The starting design is a 70-residue, three-helix minibinder against prefoldin subunit 4 from core chlorophytes. All structures and binding effects described here come from computational prediction, not measurement.

Target sequence: MATSVDVKLEDQQKINHFSRLNTRVHELEAQLAAKRSDAEDLEEAGNEVMLLDDETAPYVVGECLVHLPREQVEERLHTALDDTQAAIKGLEGDIRSVKAQMAELKTVLYAKFGNSINLEE

Starting design: SSSREEKRAEIRRMIAELREYARRLEGNPEAPNLVRLIREVIRRFENSDGGSYRWLFVTLKPEIEEFMAQ

Folding the sequences together gives this model.
Amino acid sequence: MATSVDVKLEDQQKINHFSRLNTRVHELEAQLAAKRSDAEDLEEAGNEVMLLDDETAPYVVGECLVHLPREQVEERLHTALDDTQAAIKGLEGDIRSVKAQMAELKTVLYAKFGNSINLEE
Amino acid sequence: SSSREEKRAEIRRMIAELREYARRLEGNPEAPNLVRLIREVIRRFENSDGGSYRWLFVTLKPEIEEFMAQ
Repeated sequence: MATSVDVKLEDQQKINHFSRLNTRVHELEAQLAAKRSDAEDLEEAGNEVMLLDDETAPYVVGECLVHLPREQVEERLHTALDDTQAAIKGLEGDIRSVKAQMAELKTVLYAKFGNSINLEE
Repeated sequence: SSSREEKRAEIRRMIAELREYARRLEGNPEAPNLVRLIREVIRRFENSDGGSYRWLFVTLKPEIEEFMAQ
């Protein structure tokens, strides 16, 4: 099918765009995996702080360890977890958006070139 | 128990990540205080019964990454 169709500059630009989007998806998926790991660590950290005997705990502020009341450390960890969960949702949305653009390009390119083209994902 | 062994494995991962950061920043004239902090956190992990300082890792990692992104 596709061998009878000339490749135009516009077609090459779409193929290049698909390739850039695919790279971007892999980058976003790596970031998402890292953020999910951070969220798990934050949940476990909050549980561990609740079980401390001491009324204060060390906490990183800037480049220093500062001893804070245990309840304040718990509050800071809950806020950090909420921020991390929001980042996860943002990354999931970005991935869906990029994959939707890739699907549109894939449909157009395969309609024109058929099996003579292979878009790697 | 398997839960305790899982926590030890997680702490070993955290220490390995911090050691890698410290190695990458070692000798950087702009990072001596940060490297010192990283090594102090590692020392606390190594001297603990595991798990006790996990929040230090999760709070320190973004600071390291922000520094390295400059």

The binder's third helix lies between an acidic target helix and a pair of target strands. Its Trp55 nestles among target Val49, Leu52, Ala57, Pro58, Tyr59 and Leu77 and hydrogen-bonds to the Pro58 backbone. Binder Leu56, Thr59 and Leu60 rest on the strands, as does the second helix, while binder Lys7 and Arg54 form salt bridges to the acidic helix. Each round alters the parent, the best design so far, and is compared with it.

## Round 1: Arg54 to His

Binder Arg54, at the start of helix 3, pairs with target Asp41 and lies against Glu44 and Glu48. With His, the modelled interface is essentially unchanged, and the parent stays. His54 hydrogen-bonds to target Glu48, perhaps offsetting the lost salt bridge.

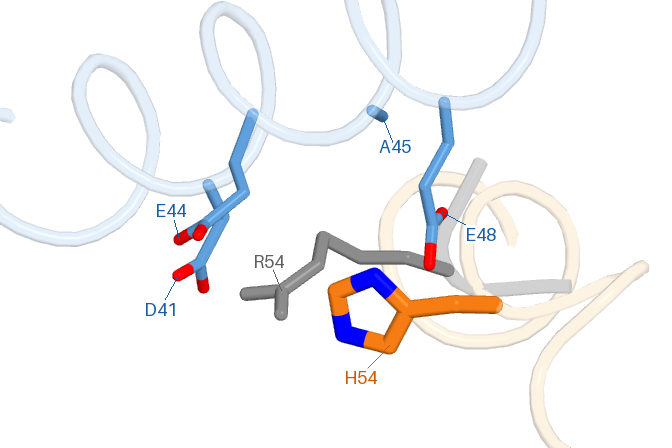
Arg54 to His beside target Asp41, Glu44 and Glu48, with the old side chain gray, the new orange and target residues blue. Here and below, any dashes link polar atoms that lie close in one sampled model; the text counts only contacts that most of the models share.

## Round 2: Phe57 to Arg

Binder Phe57, in helix 3, makes no consistent target contact. The swap is expected to reduce affinity and is dropped. Arg57 pairs with target Asp41, but binder Lys7 loses target Glu48 and binder Trp55 trades target Tyr59 for Ala45. These shifts may outweigh the new attraction.

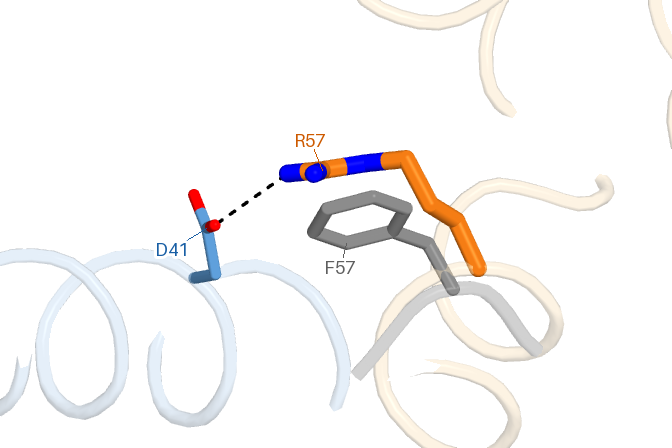
Phe57 to Arg beside target Asp41.

## Round 3: Pro62 to Met

Binder Pro62, further along helix 3, also lacks a steady partner. The modelled interface improves, and Met62 is carried forward. It lies against target Asp38 and Leu42, while binder Ser52 gains a hydrogen bond to target Glu48. Methionine probably adds nonpolar contact, and removing proline may regularize the helix.

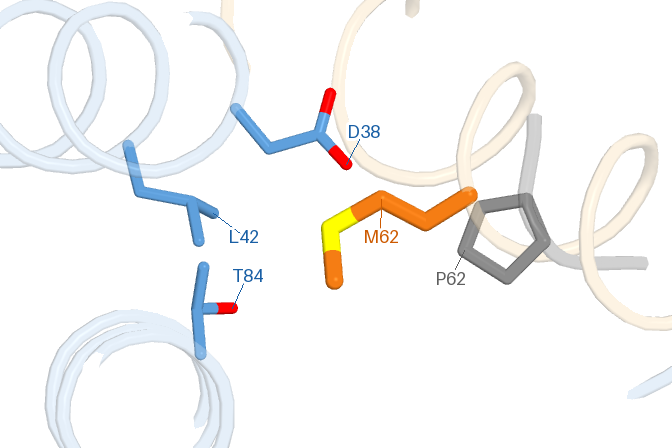
Pro62 to Met with target Asp38, Leu42 and Thr84.

## Round 4: Gly51 to Arg and Arg54 to Leu

Binder Gly51, in a loop, has no stable contact, while Arg54 still pairs with target Asp41. Together the swaps are expected to enhance affinity, and both enter the parent. Arg51 forms a salt bridge with target Asp54, and Leu54 covers target Asp41, Glu44 and Ala45. Either the charge pair or the nonpolar packing could be responsible.

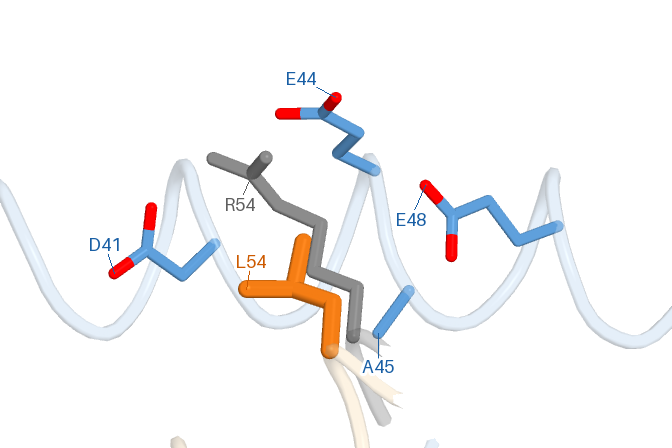
Arg54 to Leu with target Asp41, Glu44, Ala45 and Glu48.

## Round 5: Glu40 to Ala

Binder Glu40, in helix 2, only grazes target Leu65. Predicted affinity holds level, and the swap is not kept. Ala40 makes no steady contact and binder Arg44 leaves target Leu65, suggesting that these contacts contribute little.

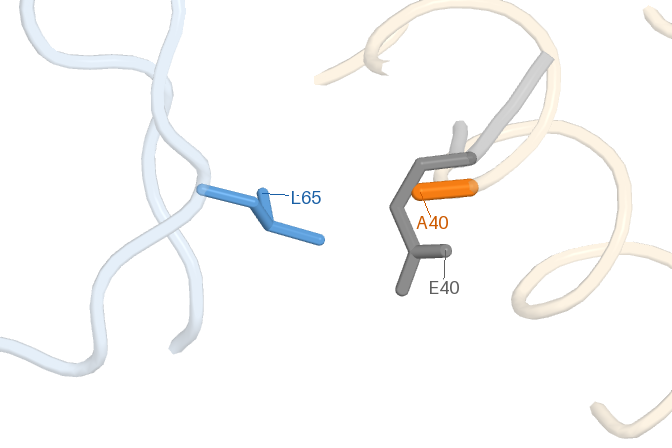
Glu40 to Ala near target Leu65.

## Round 6: Ser52 to Lys

Binder Ser52 hydrogen-bonds to target Glu48 from the loop before helix 3. The modelled interface is comparable with Lys, so Ser stays. Lys52 pairs with target Glu44, and the backbone of binder Tyr53 takes up target Glu48, apparently an even exchange of polar contacts.

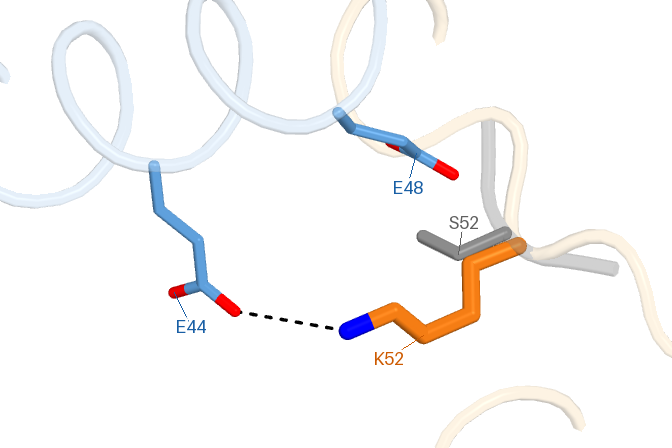
Ser52 to Lys with target Glu44 and Glu48.

## Round 7: Arg44 to Pro

Binder Arg44, in helix 2, leans on target Leu65. The modelled interface deteriorates, and the parent is retained. Pro44 has no lasting target contact and, lacking a backbone amide hydrogen, probably disturbs its helix.

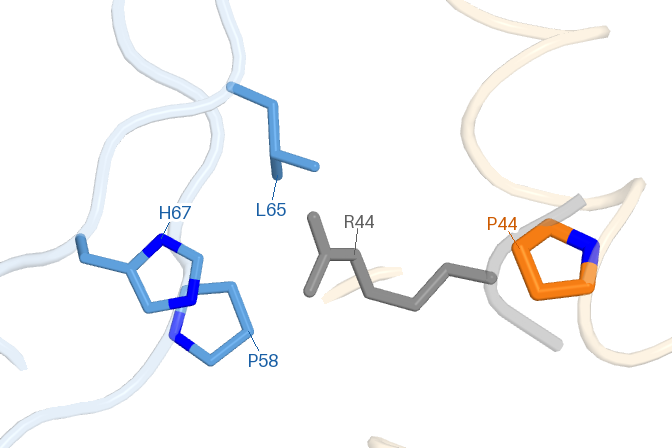
Arg44 to Pro near target Pro58, Leu65 and His67.

## Round 8: Glu10 to Lys and Arg44 to Tyr

Binder Glu10, in helix 1, sits near the like-charged target Glu44, and binder Arg44 touches target Leu65. Expected affinity barely moves, and neither swap is kept. Lys10 forms a salt bridge with target Glu44, and Tyr44 meets target Pro58 and Leu65. These seemingly favorable contacts do not explain the lack of gain.

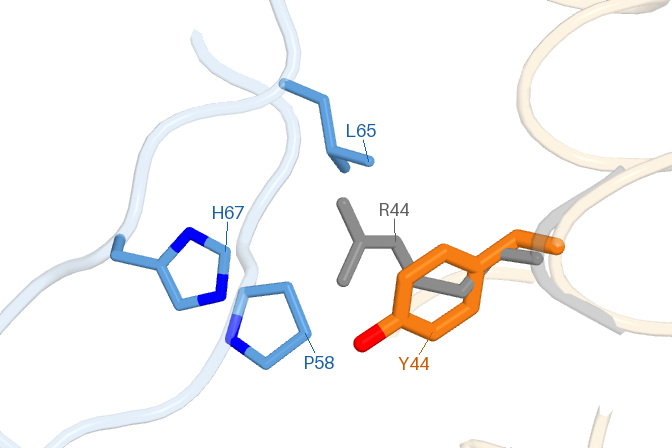
Arg44 to Tyr near target Pro58, Leu65 and His67.

## Round 9: Leu56 to Phe

Binder Leu56, in helix 3, fits against target Pro58, Tyr59 and Leu65. The modelled interface deteriorates sharply, so Leu remains. Phe56 keeps target Pro58 and Leu65 but loses Tyr59. A broad, rigid ring likely fits this strand surface less well than branched leucine.

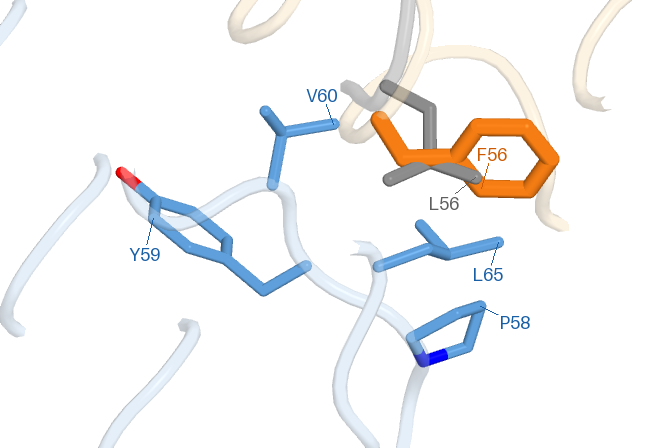
Leu56 to Phe with target Pro58, Tyr59, Val60 and Leu65.

## Round 10: Met62 to Leu

Binder Met62 contacts target Asp38 and Leu42. The swap leaves predicted affinity about the same and is not adopted. Leu62 retains target Leu42, and binder Lys61 gains a salt bridge to target Asp38 as binder Arg51 loses its own. Either nonpolar side chain seems adequate.

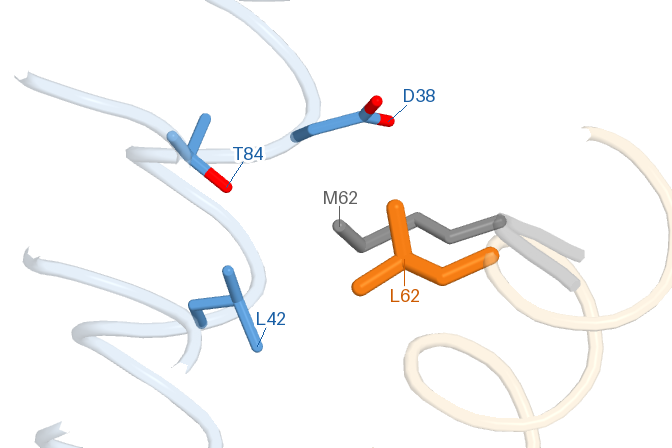
Met62 to Leu with target Asp38, Leu42 and Thr84.

## Round 11: Arg44 to Leu

Binder Arg44 still rests on target Leu65. This swap is expected to enhance affinity and joins the parent. Leu44 touches target Pro58 instead. A compact, helix-friendly nonpolar residue may suit this edge, although contact alone is an incomplete explanation, since Tyr44 also reaches that target proline.

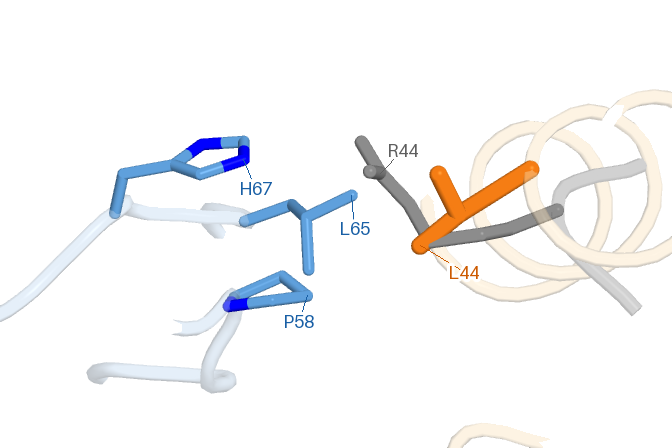
Arg44 to Leu near target Pro58, Leu65 and His67.

## Round 12: Thr59 to Ser

Binder Thr59, in helix 3, lies against target Tyr59. With Ser the modelled interface improves, giving a new parent. Ser59 keeps that contact, adds target Val60 and hydrogen-bonds to its backbone. Losing the methyl group plausibly lets the hydroxyl approach the strand. Elsewhere, binder Arg13 pairs with target Asp41, while helix 2 sheds contacts, including that of Leu44.

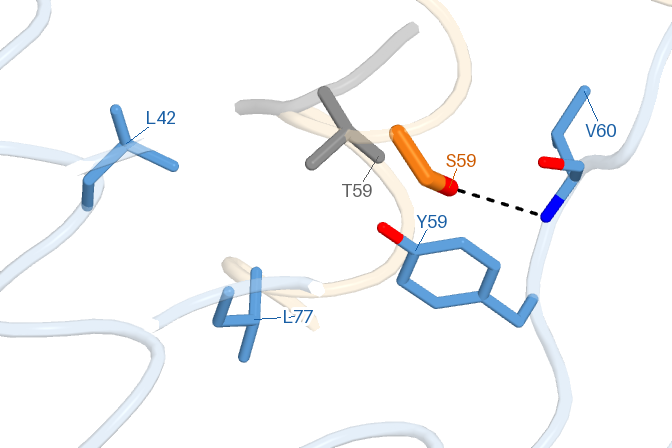
Thr59 to Ser with target Leu42, Tyr59, Val60 and Leu77.

## Round 13: Leu56 to Trp

Binder Leu56 now touches target Tyr59 and Leu65. Trp is expected to reduce affinity and is discarded. It reaches target Pro58 but gives up both of leucine's partners, again suggesting a poor fit for aromatic bulk.

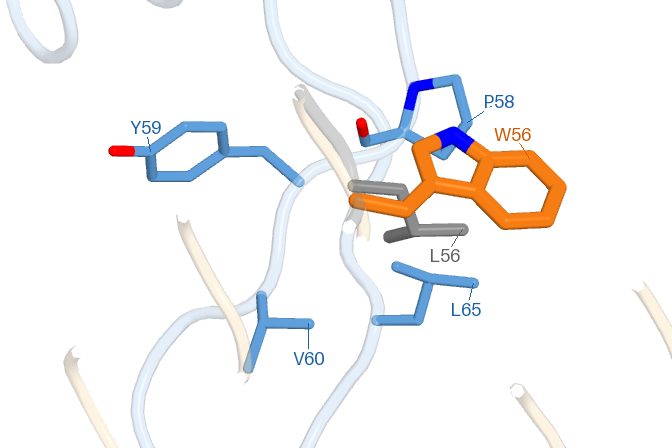
Leu56 to Trp with target Pro58, Tyr59, Val60 and Leu65.

## Round 14: Ser59 to Phe and Glu63 to Tyr

From helix 3, binder Ser59 and Glu63 hydrogen-bond to the backbones of target Val60 and Gly62, respectively. The modelled interface deteriorates, and both swaps are dropped. Phe59 still touches target Tyr59 and Val60, and Tyr63 hydrogen-bonds to target Glu63. Losing both backbone bonds is a likely cause, though the swaps cannot be separated.

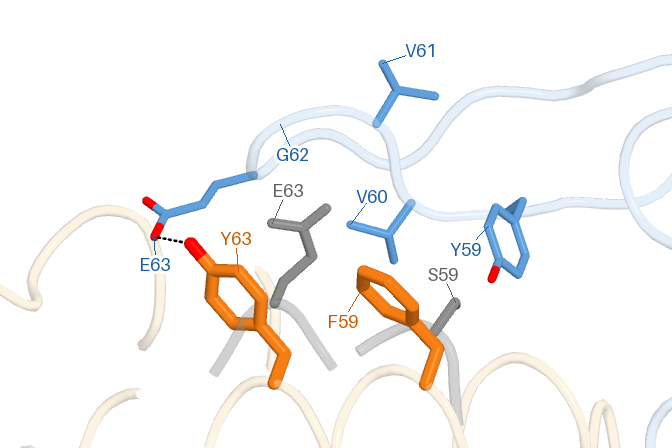
Ser59 to Phe and Glu63 to Tyr along target Tyr59 through Glu63.

## Round 15: Tyr53 to Asn and Lys61 to Tyr

Binder Tyr53, in the loop, now has no regular target contact, while Lys61 in helix 3 pairs with target Asp38. The combination is expected to reduce affinity greatly, and the parent stands. The variant cannot be placed reliably on the target, so its contacts offer no explanation. A lost salt bridge or an altered loop might contribute.

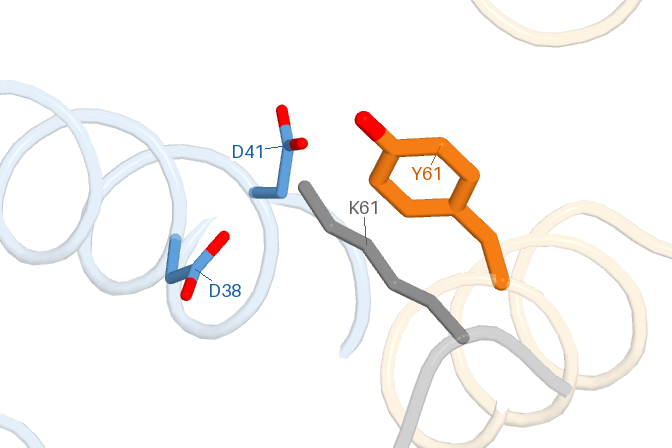
Lys61 to Tyr near target Asp38 and Asp41, with the variant overlaid on the parent's pose.

## Round 16: Leu60 to Val

Binder Leu60, in helix 3, rests on target Val60. The modelled interface deteriorates, so Leu is kept. The new valine touches the same partner, but binder Leu54 loses target Asp41. A shorter, beta-branched side chain may fill the space less well and weaken the helix.

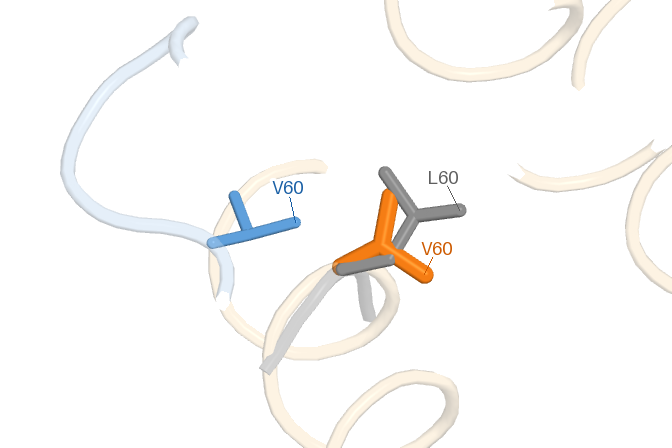
Leu60 to Val beside target Val60.

## Round 17: Val41 to Glu and Leu54 to Arg

Binder Val41, in helix 2, brushes target Leu65, and binder Leu54 covers target Asp41, Glu44 and Ala45. Expected affinity is little changed, and the parent continues. Glu41 only skims target Val60. Arg54 keeps leucine's contacts and pairs with target Asp41, but binder Lys7 loses target Glu48, so the changes may cancel.

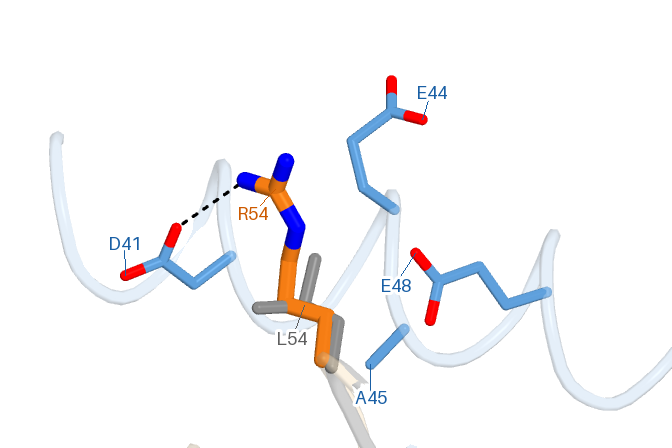
Leu54 to Arg with target Asp41, Glu44, Ala45 and Glu48.

## Round 18: Glu30 to Lys

Binder Glu30, in the loop before helix 2, makes glancing contact with target Glu63. The modelled interface is much as before, and the swap is set aside. Lys30 remains just as peripheral, probably too loosely engaged for the charge reversal to matter.

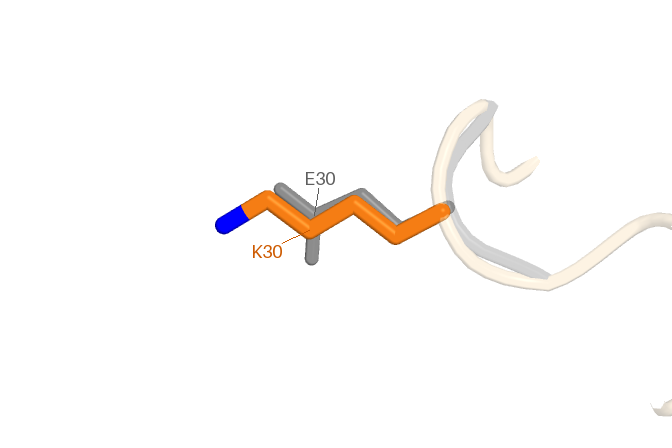
Glu30 to Lys, with no target residue close enough to draw.

## Round 19: Leu54 to Arg and Leu60 to Val

Binder Leu54 lies on the acidic helix, its backbone hydrogen-bonded to target Glu48, and binder Leu60 meets target Val60. The pair is expected to reduce affinity and is rejected. Arg54 forms salt bridges with target Asp41 and Glu48 but loses the backbone bond, while the valine keeps leucine's partner. Valine is the likelier cause, given its effect alone in round 16.

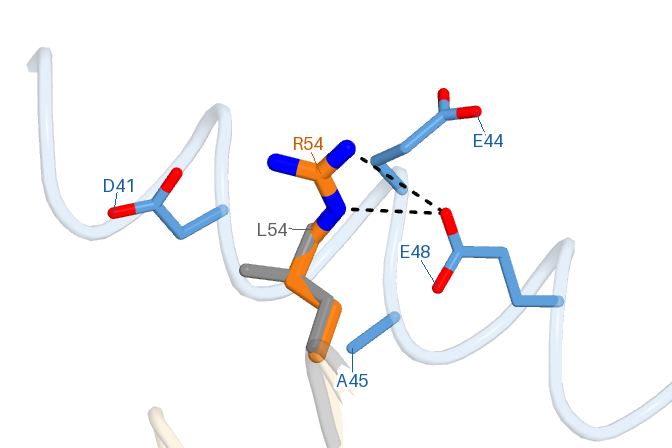
Leu54 to Arg beside target Asp41, Glu44, Ala45 and Glu48.

## The final design

The best design is the round 12 parent, carrying Arg44 to Leu, Gly51 to Arg, Arg54 to Leu, Thr59 to Ser and Pro62 to Met. Its modelled interface improves greatly on the start and is predicted with confidence.

Final design: SSSREEKRAEIRRMIAELREYARRLEGNPEAPNLVRLIREVIRLFENSDGRSYLWLFVSLKMEIEEFMAQ

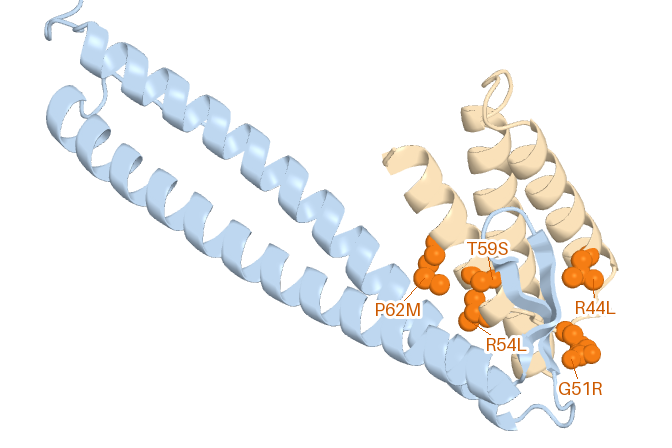
The final complex, with the target pale blue, the binder pale orange and side chains that differ from the start as orange spheres.

## What the target wants

The predictions favor an interface carried by binder helix 3. Trp55, never varied, fills a hydrophobic site between the target's helices and strands. Leucines at binder positions 56 and 60 cover target Tyr59, Val60 and Leu65, while small Ser59 and Glu63 of the binder hydrogen-bond to the target backbone. Binder position 62 suits Met or Leu, with Met finally resting on target Ala80, and Leu serves at positions 44 and 54.

Around this core, binder Lys7, Arg13 and Lys61 pair with target Glu48, Asp41 and Asp38, respectively, though extra salt bridges bring no dependable predicted gain. The predictions disfavor aromatics at binder position 56, Val at 60, Arg at 57 and Pro at 44 or 62. They also argue against the paired swaps at 59 and 63 and, more strongly, those at 53 and 61.